Antibody Fv variants against a glutaredoxin domain-containing protein

The target was a glutaredoxin domain-containing protein from Glutamicibacter.

Target sequence: MNVTVFTTTSCQKCRITKRKLDDAKIPYATIDASTKENEPLAAAIRARAEELNTPAEMPYVTVYDEHNVLIADWFSFRPDLINEHILEAN

Starting Fv, numbered sequentially along each chain: VH: QVQLQESGPGLVKPSQTLSLTCTVSGGSISSSDYYWSWIRQPPGKGLEWIGVIYSGGYTYYSPSLKSRVSISWDTSKNQFSLKLSSVTPADTAVYYCARSDKYRYPFALDYWGQGTMVTVSS VL: QSALTQPPSVSGTPGQSVTISCAGANNDVGVLNSVSWYQQLPGTAPKLMIYKASTRPSGIPDRFSGSKSGNTASLTISGLQAEDEADYYCASLTPSIPVVFGTGTKLTVL

Predicted complex (target, then binder):
């Protein structure tokens, strides 16, 4: 299971998302989508928010299984989705 | 009207560096409105995106090519360039440069060069 | 790099409609809203026909239309003409790869 947290600058919801994962000892990658080097990824993330009909409110979180199949993705702090797709899916 | 034109050697030997230049006319490559991409197409095969350069000289590369690719620009000549190191015959392709509008349709490639064939052979 | 899956070929006769599908690889459903479509005539550079799944750039005939349903984008060509015989590529973006092309579809006009 591969968890990635895409963050931006001064993001309280990113911090509490990471804290919930840290408390549960879940490994995850962090990518700062606010850097100039990651501007193309930020563009892709905004396009995904438009498709989901939701504000692109960071963090953006992706969960892939061991076969690189996308299980879930979401925006913002979603402890319900963390529980469902990361903690309870174990 | 914006126009793009690829130029460079048509033949490169294995293990060498492939080097191509795209000359842009009818608009500035340093504009913050656009992304400038390289794409390739092996003979009889599909399109493969290589990477992009954009405002400030920042770059982003395809993960499959990242270790061998470098894109740069010379804004005074309105040109951007591709270098692909350690080439093999598998790098034989038509190479295209292309543009996308960063805000209206990011990574939809609206203007393309005509392409230039690069053969990697001994 | 994961490719978007397209049928290798489709065919039709003049005046018919044909549809070319583009499906997300490995269930990467996050990117199909940003699908673009390209026509490549023999010996030429690709030409942008559709962006944002269904929007036509200026100068593209309205017989070219794009749509999206689930994990599949589609290009429909109505009123098929001999000049439409070409290779067609979809492209989309993912959170990790800004541009991923489809496998390509050869359209034959019979």
């Amino acid at each position: 299971m591969n968890v990635t947290v895409f963050t931006t600058t001064s993001c309280q919801k990113c911090r509490i998302t990471k804290r919930k994962l840290d408390d549960a000892k879940i490994p995850y990658a962090t990518i700062d989508a606010s850097t100039k080097e990651n501007e193309p990824l930020a563009a892709a993330i905004r396009a995904r928010a438009e498709e989901l009909n939701t504000p692109a409110e960071m963090p953006y979180v992706t969960v892939y299984d061991e076969h690189n199949v996308l299980i879930a993705d979401w925006f913002s702090f979603r402890p319900d989705l963390i529980n469902e797709h990361i903690l309870e899916a174990n | 009207q914006v126009q793009l034109q690829e130029s460079g050697p048509g033949l490169v030997k294995p293990s060498q560096t492939l080097s191509l230049t795209c000359t842009v006319s009818g608009g500035s490559i340093s504009s913050s409105d656009y992304y400038w991409s390289w794409i390739r197409q092996p003979p009889g095969k599909g399109l493969e995106w290589i990477g992009v350069i954009y405002s400030g000289g920042y770059t982003y590369y395809s993960p499959s090519l990242k270790s061998r690719v470098s894109i740069s620009w010379d804004t005074s000549k309105n040109q951007f360039s591709l270098k692909l190191s350690s080439v093999t015959p598998a790098d034989t392709a038509v190479y295209y440069c292309a543009r996308s509008d960063k805000y209206r349709y990011p990574f939809a490639l609206d203007y393309w060069g005509q392409g230039t064939m690069v053969t990697v052979s001994s | 790099q994961s490719a978007l899956t397209q049928p290798p070929s489709v065919s039709g006769t003049p005046g018919q409609s044909v549809t070319i599908s583009c499906a997300g690889a490995n269930n990467d459903v996050g990117v199909l809203n940003s699908v673009s479509w390209y026509q490549q005539l023999p010996g030429t550079a690709p030409k942008l026909m559709i962006y944002k799944a269904s929007t036509r750039p200026s100068g593209i005939p309205d017989r070219f239309s794009g749509s999206k349903s689930g994990n599949t984008a589609s290009l429909t060509i109505s009123g098929l003409q001999a000049e439409d015989e070409a290779d067609y590529y979809c492209a989309s973006l993912t959170p990790s790869i800004p541009v991923v092309f489809g496998t390509g579809t050869k359209l034959t006009v019979l």

All structures, and the effect of every replacement, were inferred by computation rather than measured.

The first mutant, heavy Y54->R/light V29->G, was predicted to impair binding. Heavy Y54 had hydrogen-bonded to the backbone of target K36 and rested against target E39 and P40. Arginine kept the hydrogen bond and added a salt bridge to E39 but left P40, so the ring may have been worth more than the charge. Light position 29 had no lasting contact in either form, though glycine could also have contributed by loosening its loop.

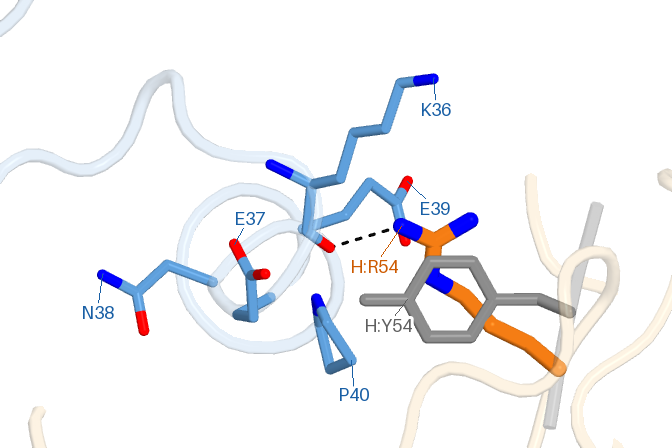
Heavy Y54->R beside target K36 to P40, with the old side chain gray, the new one orange and target residues blue. The close-ups each come from a single predicted structure, whose polar contacts are dashed; a bond that most other predictions lack is treated as absent in the text.

Predicted affinity fell sharply with heavy Y35->N/heavy F107->H. In the starting design, heavy Y35 hydrogen-bonded to target E39 and heavy F107 lay against target P40. The mutant could not be placed reliably on the target, leaving it unclear which of the smaller, more polar side chains mattered.

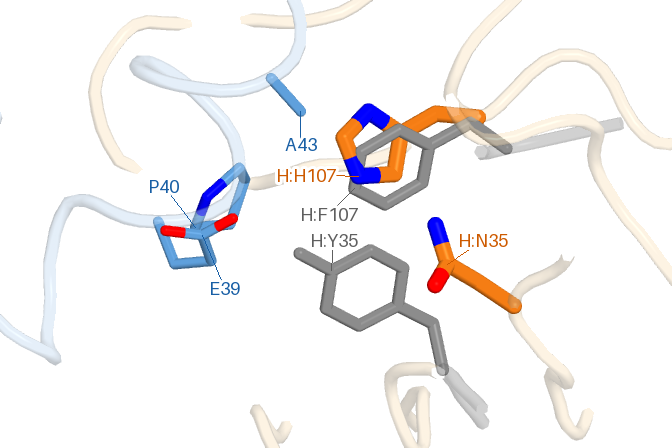
Heavy Y35->N/heavy F107->H with target E39, P40 and A43.

Heavy V52->F/light P98->V left predicted affinity about level. The phenylalanine settled against target P40, which the old valine had only grazed, while light position 98 lost its own contact with that proline. These changes may have offset each other, and the starting design remained the running best.

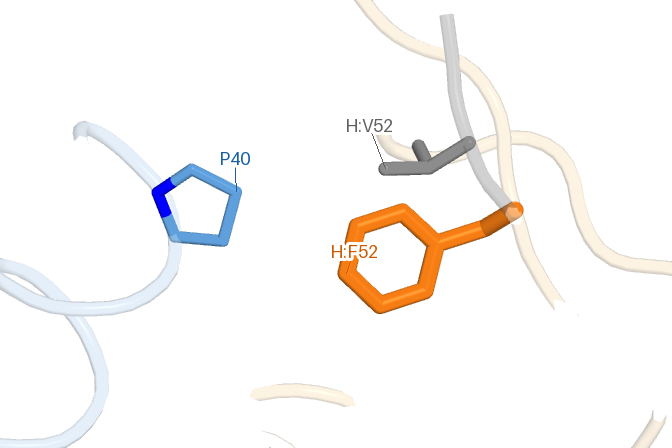
Heavy V52->F with target P40.

Heavy Y54->P was predicted to impair binding. Proline lost the hydrogen bond to the target K36 backbone and scarcely reached target E39 and P40, and the binder shifted. This single replacement suggested that the site favored the reach and hydroxyl of tyrosine, although proline might also have distorted the loop.

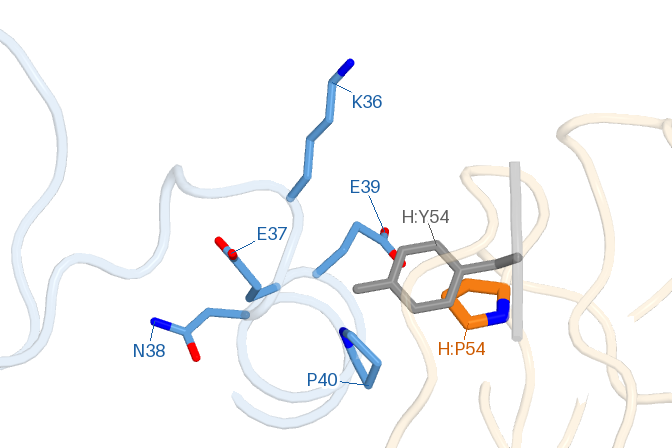
Heavy Y54->P with target K36 to P40.

With light L93->R, predicted affinity fell steeply. The leucine had sat against target A44, and no dependable arrangement of the complex emerged for the mutant. A long, charged side chain was probably hard to accommodate against alanine's small nonpolar surface.

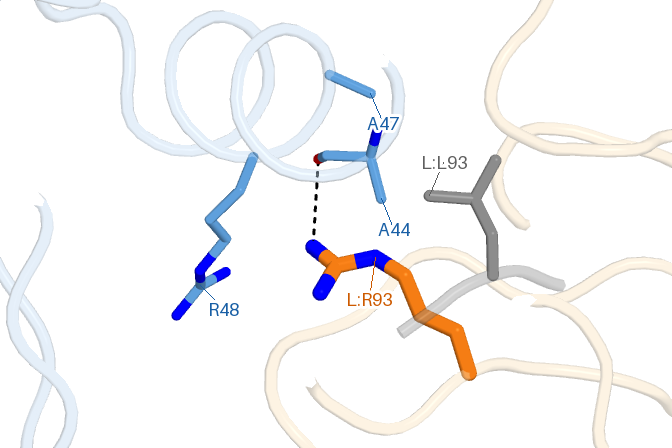
Light L93->R with target A44, A47 and R48.

Light V31->R was predicted to improve binding and became the running best. Valine had only brushed target E51, and arginine made no persistent contact, but the surrounding loop engaged differently. Light D28 took over from light N27 against target V69, and light V29 met target L70 through packing and a hydrogen bond between backbones. Light N33 and P98 lost their packing against target E51 and P40, respectively. The benefit appeared to be indirect.

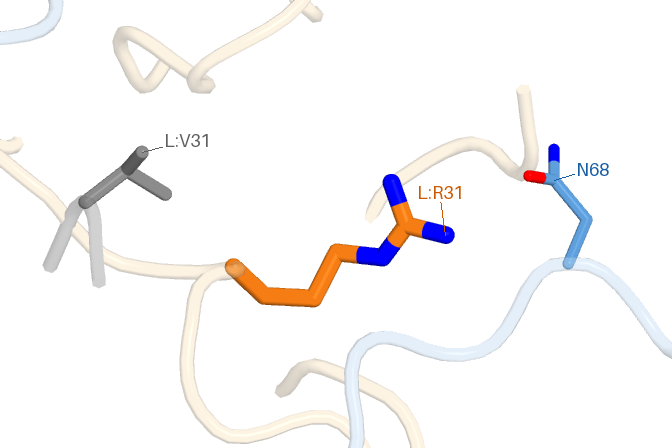
Light V31->R near target N68, with the old binder laid onto the new pose.

Heavy Y58->F made little difference to predicted affinity and was not kept. Both rings lay against target K36 and E37, suggesting that the hydroxyl added little here.

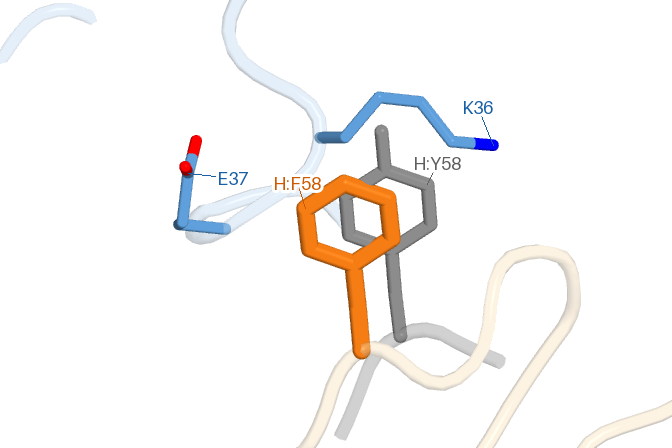
Heavy Y58->F with target K36 and E37.

Heavy Y54->W/heavy Y58->W was predicted to impair binding severely. Both tryptophans retained the tyrosines' packing partners, but the hydrogen bond from heavy position 54 moved from the target K36 backbone to target E39. Light P95 also lost touch with target Y60. The larger rings may have seated the binder less well, though neither could be blamed alone.

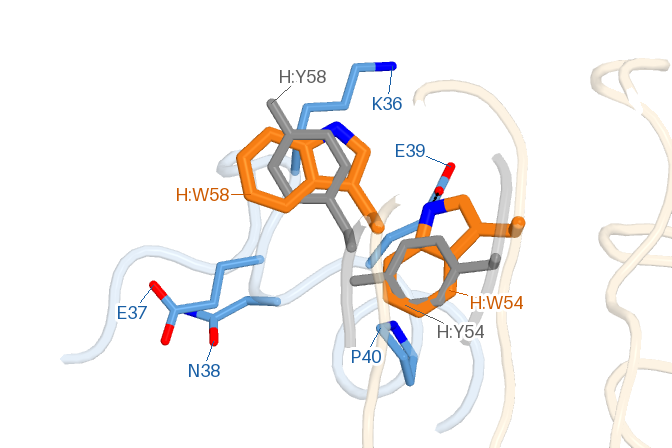
Heavy Y54->W/heavy Y58->W with target K36 to P40.

For heavy S55->D/light P95->F, predicted affinity rose, and both replacements joined light R31 in the running best. Where serine had made no stable contact, aspartate formed a salt bridge and a backbone hydrogen bond with target K36. Proline had touched only target Y60, whereas phenylalanine spread over target L41, A44, I45, R48 and Y60, a largely nonpolar patch suited to an aromatic ring. The binder shifted, giving up the backbone hydrogen bonds of light V29. This mutant did not separate the two contributions.

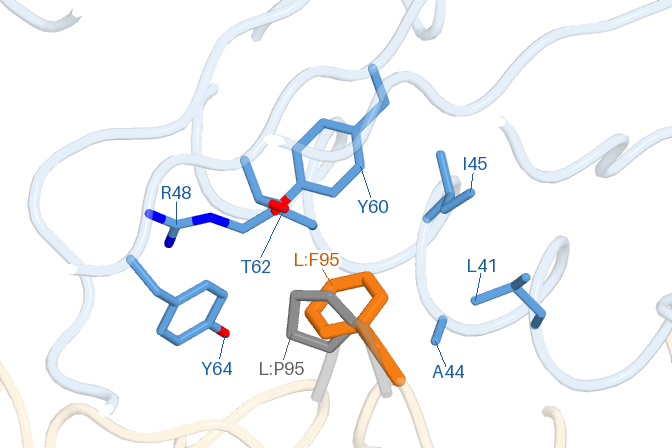
Light P95->F with target L41, A44, I45, R48, Y60, T62 and Y64.

Light L32->F caused a large fall in predicted affinity. Leucine had skimmed target E51, and phenylalanine came only marginally within reach of target R48 and E51. Hydrogen bonds disappeared elsewhere: heavy Y35 to target E39, light N26 to target L70, and light R31, by now in direct contact, to target Y60. The ring may have disturbed the loop while gaining almost nothing itself.

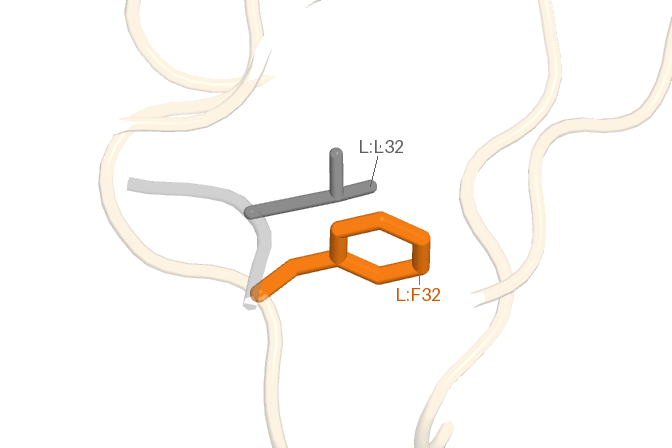
Light L32->F, with no target residue close enough to be drawn.

Heavy Y58->F/light S34->L was predicted to impair binding strongly. Heavy F58 again preserved the packing against target K36 and E37. Leucine pressed against target A47, which serine had hardly reached, but light N26 lost its hydrogen bond to target L70, and light R31 lost those to target Y60 and Y64. Since heavy Y58->F had been neutral in an earlier background, the bulkier light residue was the likelier cause.

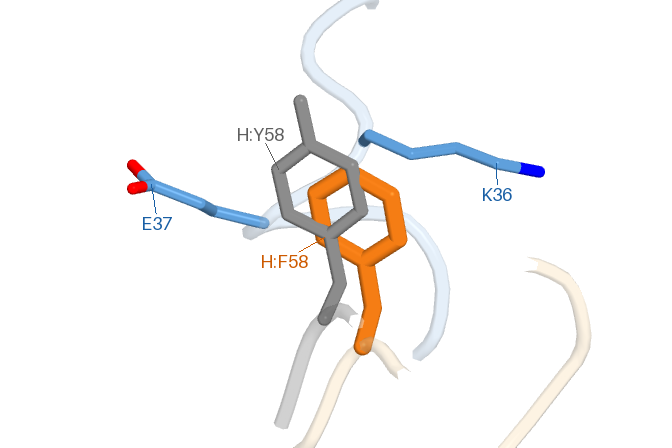
Heavy Y58->F beside target K36 and E37.

Predicted affinity fell with heavy Y58->D. Aspartate stayed against target K36 but lost target E37, and heavy Y54 no longer hydrogen-bonded to the E37 backbone. Given the tolerance for phenylalanine, this position seemed to need a ring spanning both residues, and a short acid may also have been repelled by the glutamate.

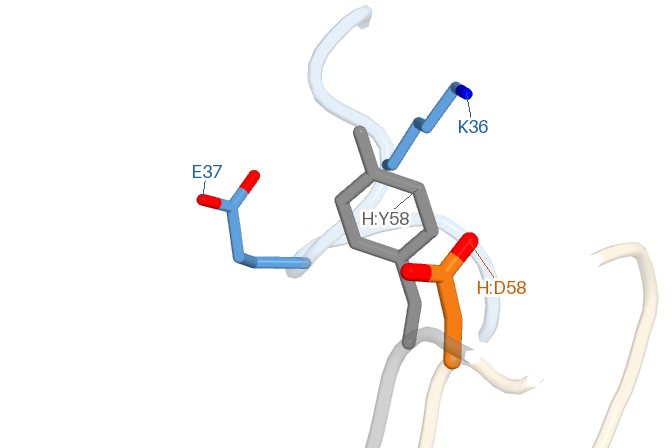
Heavy Y58->D with target K36 and E37.

Heavy D55->S/light N33->L left predicted binding essentially unchanged and was not carried forward. Serine gave up the salt bridge to target K36. Leucine packed against target A44 and R48 but could not make asparagine's hydrogen bonds to their backbones. New contacts may have compensated, as heavy Y103 reached target R46 and light R31 paired with target E51. Heavy D55 therefore appeared dispensable, at least in this combination.

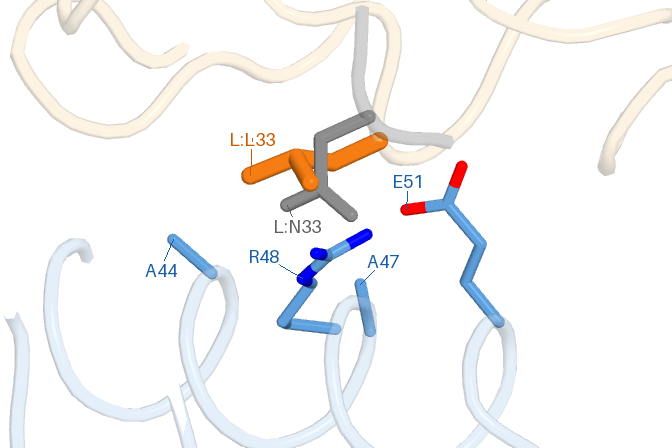
Light N33->L with target A44, A47, R48 and E51.

Under light L32->I/light S34->L, predicted affinity fell markedly. Isoleucine lost the faint contact with target E51, light L34 again leaned on target A47, and heavy P106 came away from target A43. These modest changes did not explain so large a fall, although both mutants containing light L34 had fared badly.

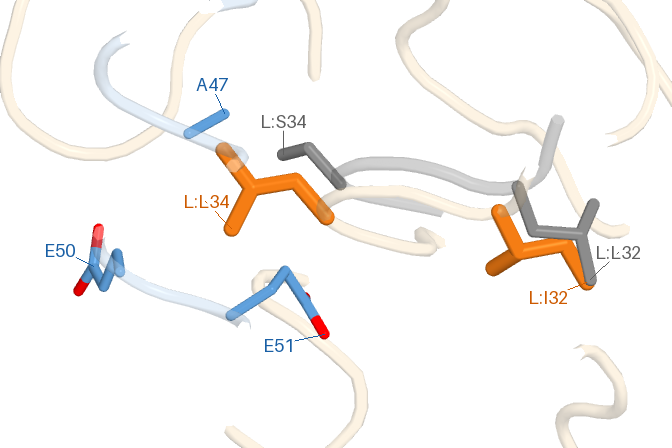
Light L32->I/light S34->L with target A47, E50 and E51.

Light F95->W was predicted to impair binding greatly. Tryptophan left the whole patch that phenylalanine had covered and lay against target F6, I31 and Y64 instead. The hydrogen bonds from heavy Y35 to target E39 and from light R31 to target Y64 were lost as well. The indole was probably too large for a site that phenylalanine had filled more fully than proline.

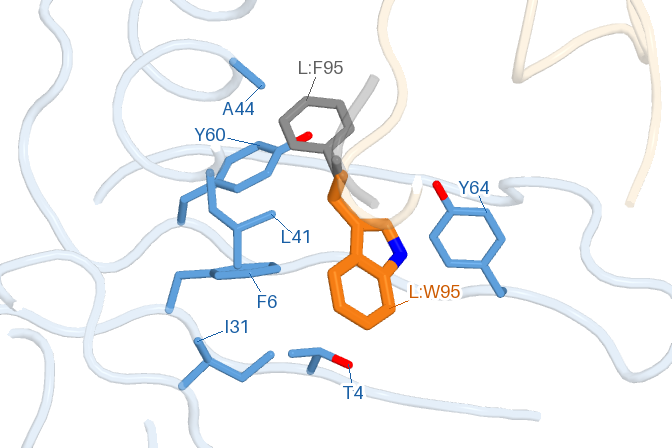
Light F95->W with target F6, I31, L41, A44, Y60 and Y64.

With heavy D55->R, predicted affinity fell. The salt bridge to target K36 gave way to two positive charges close together. Because neutral serine had been tolerated alongside light L33, repulsion or bulk seemed a better explanation than the missing salt bridge alone.

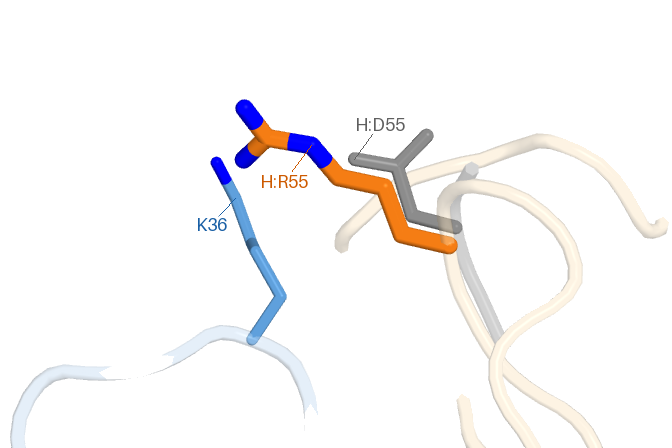
Heavy D55->R with target K36.

Light N33->Y brought a steep fall in predicted affinity. Asparagine had hydrogen-bonded to the backbones of target A44 and R48 and nestled against target A47 and R48, while tyrosine kept only the R48 packing. Light N26 and R31 also lost their hydrogen bonds to the target. Leucine had been tolerated in a paired replacement without asparagine's bonds, so the size of the ring was the more plausible problem.

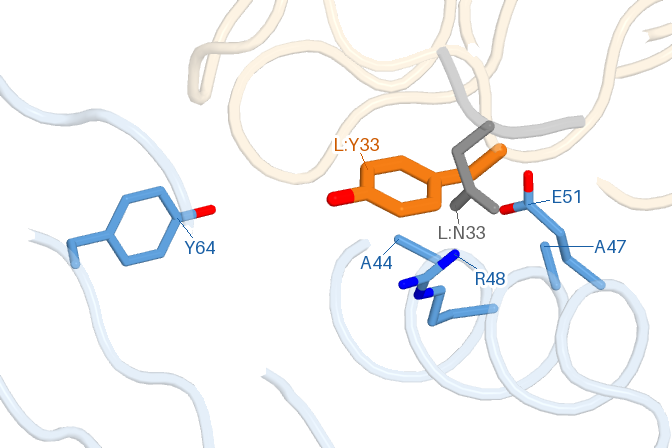
Light N33->Y with target A44, A47, R48, E51 and Y64.

The best design overall carried heavy S55->D/light V31->R/light P95->F. Its predicted affinity was far above that of the start, and its interface was modelled with confidence.

Final Fv: VH: QVQLQESGPGLVKPSQTLSLTCTVSGGSISSSDYYWSWIRQPPGKGLEWIGVIYDGGYTYYSPSLKSRVSISWDTSKNQFSLKLSSVTPADTAVYYCARSDKYRYPFALDYWGQGTMVTVSS VL: QSALTQPPSVSGTPGQSVTISCAGANNDVGRLNSVSWYQQLPGTAPKLMIYKASTRPSGIPDRFSGSKSGNTASLTISGLQAEDEADYYCASLTFSIPVVFGTGTKLTVL

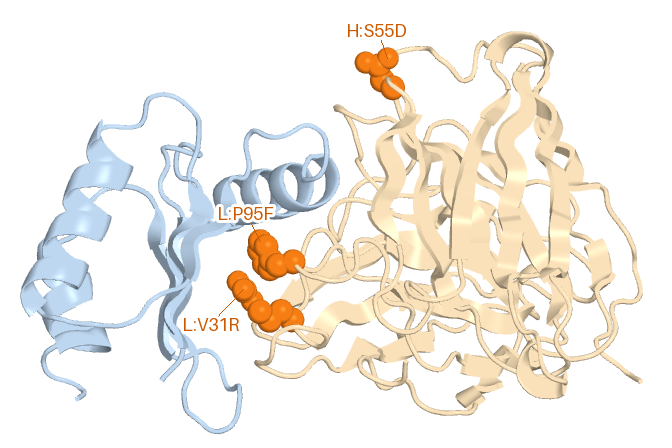
The whole final complex, with the target pale blue, the binder pale orange and side chains that differ from the start as orange spheres.

On the heavy chain, the predictions favored aromatic and hydrogen-bonding side chains around target K36 to P40. Heavy Y35 bonded to target E39, heavy Y54 bonded to the target K36 and E37 backbones, and heavy Y54, Y60 and F107 surrounded target P40. Heavy position 58 accepted tyrosine or phenylalanine. Heavy D55 and K102 supplied opposite charges for target K36 and E39, though the aspartate did not appear essential.

On the light chain, they favored leucine at 93 against target A44, phenylalanine at 95 on the neighboring nonpolar patch, and arginine at 31. In the final model that arginine hydrogen-bonded to target Y60 and Y64 and formed a salt bridge with target D73. Light N33 held the target's helix backbone, while light K52 and K68, neither of them varied, paired with target E50 and E51.

The predictions disfavored arginine at heavy 55 or light 93, proline at heavy 54 and aspartate at heavy 58. They also went against added bulk at light 32, 33 and probably 34, and against tryptophan at light 95. A larger side chain seemed useful only where it could fit while leaving the rest of the interface well seated.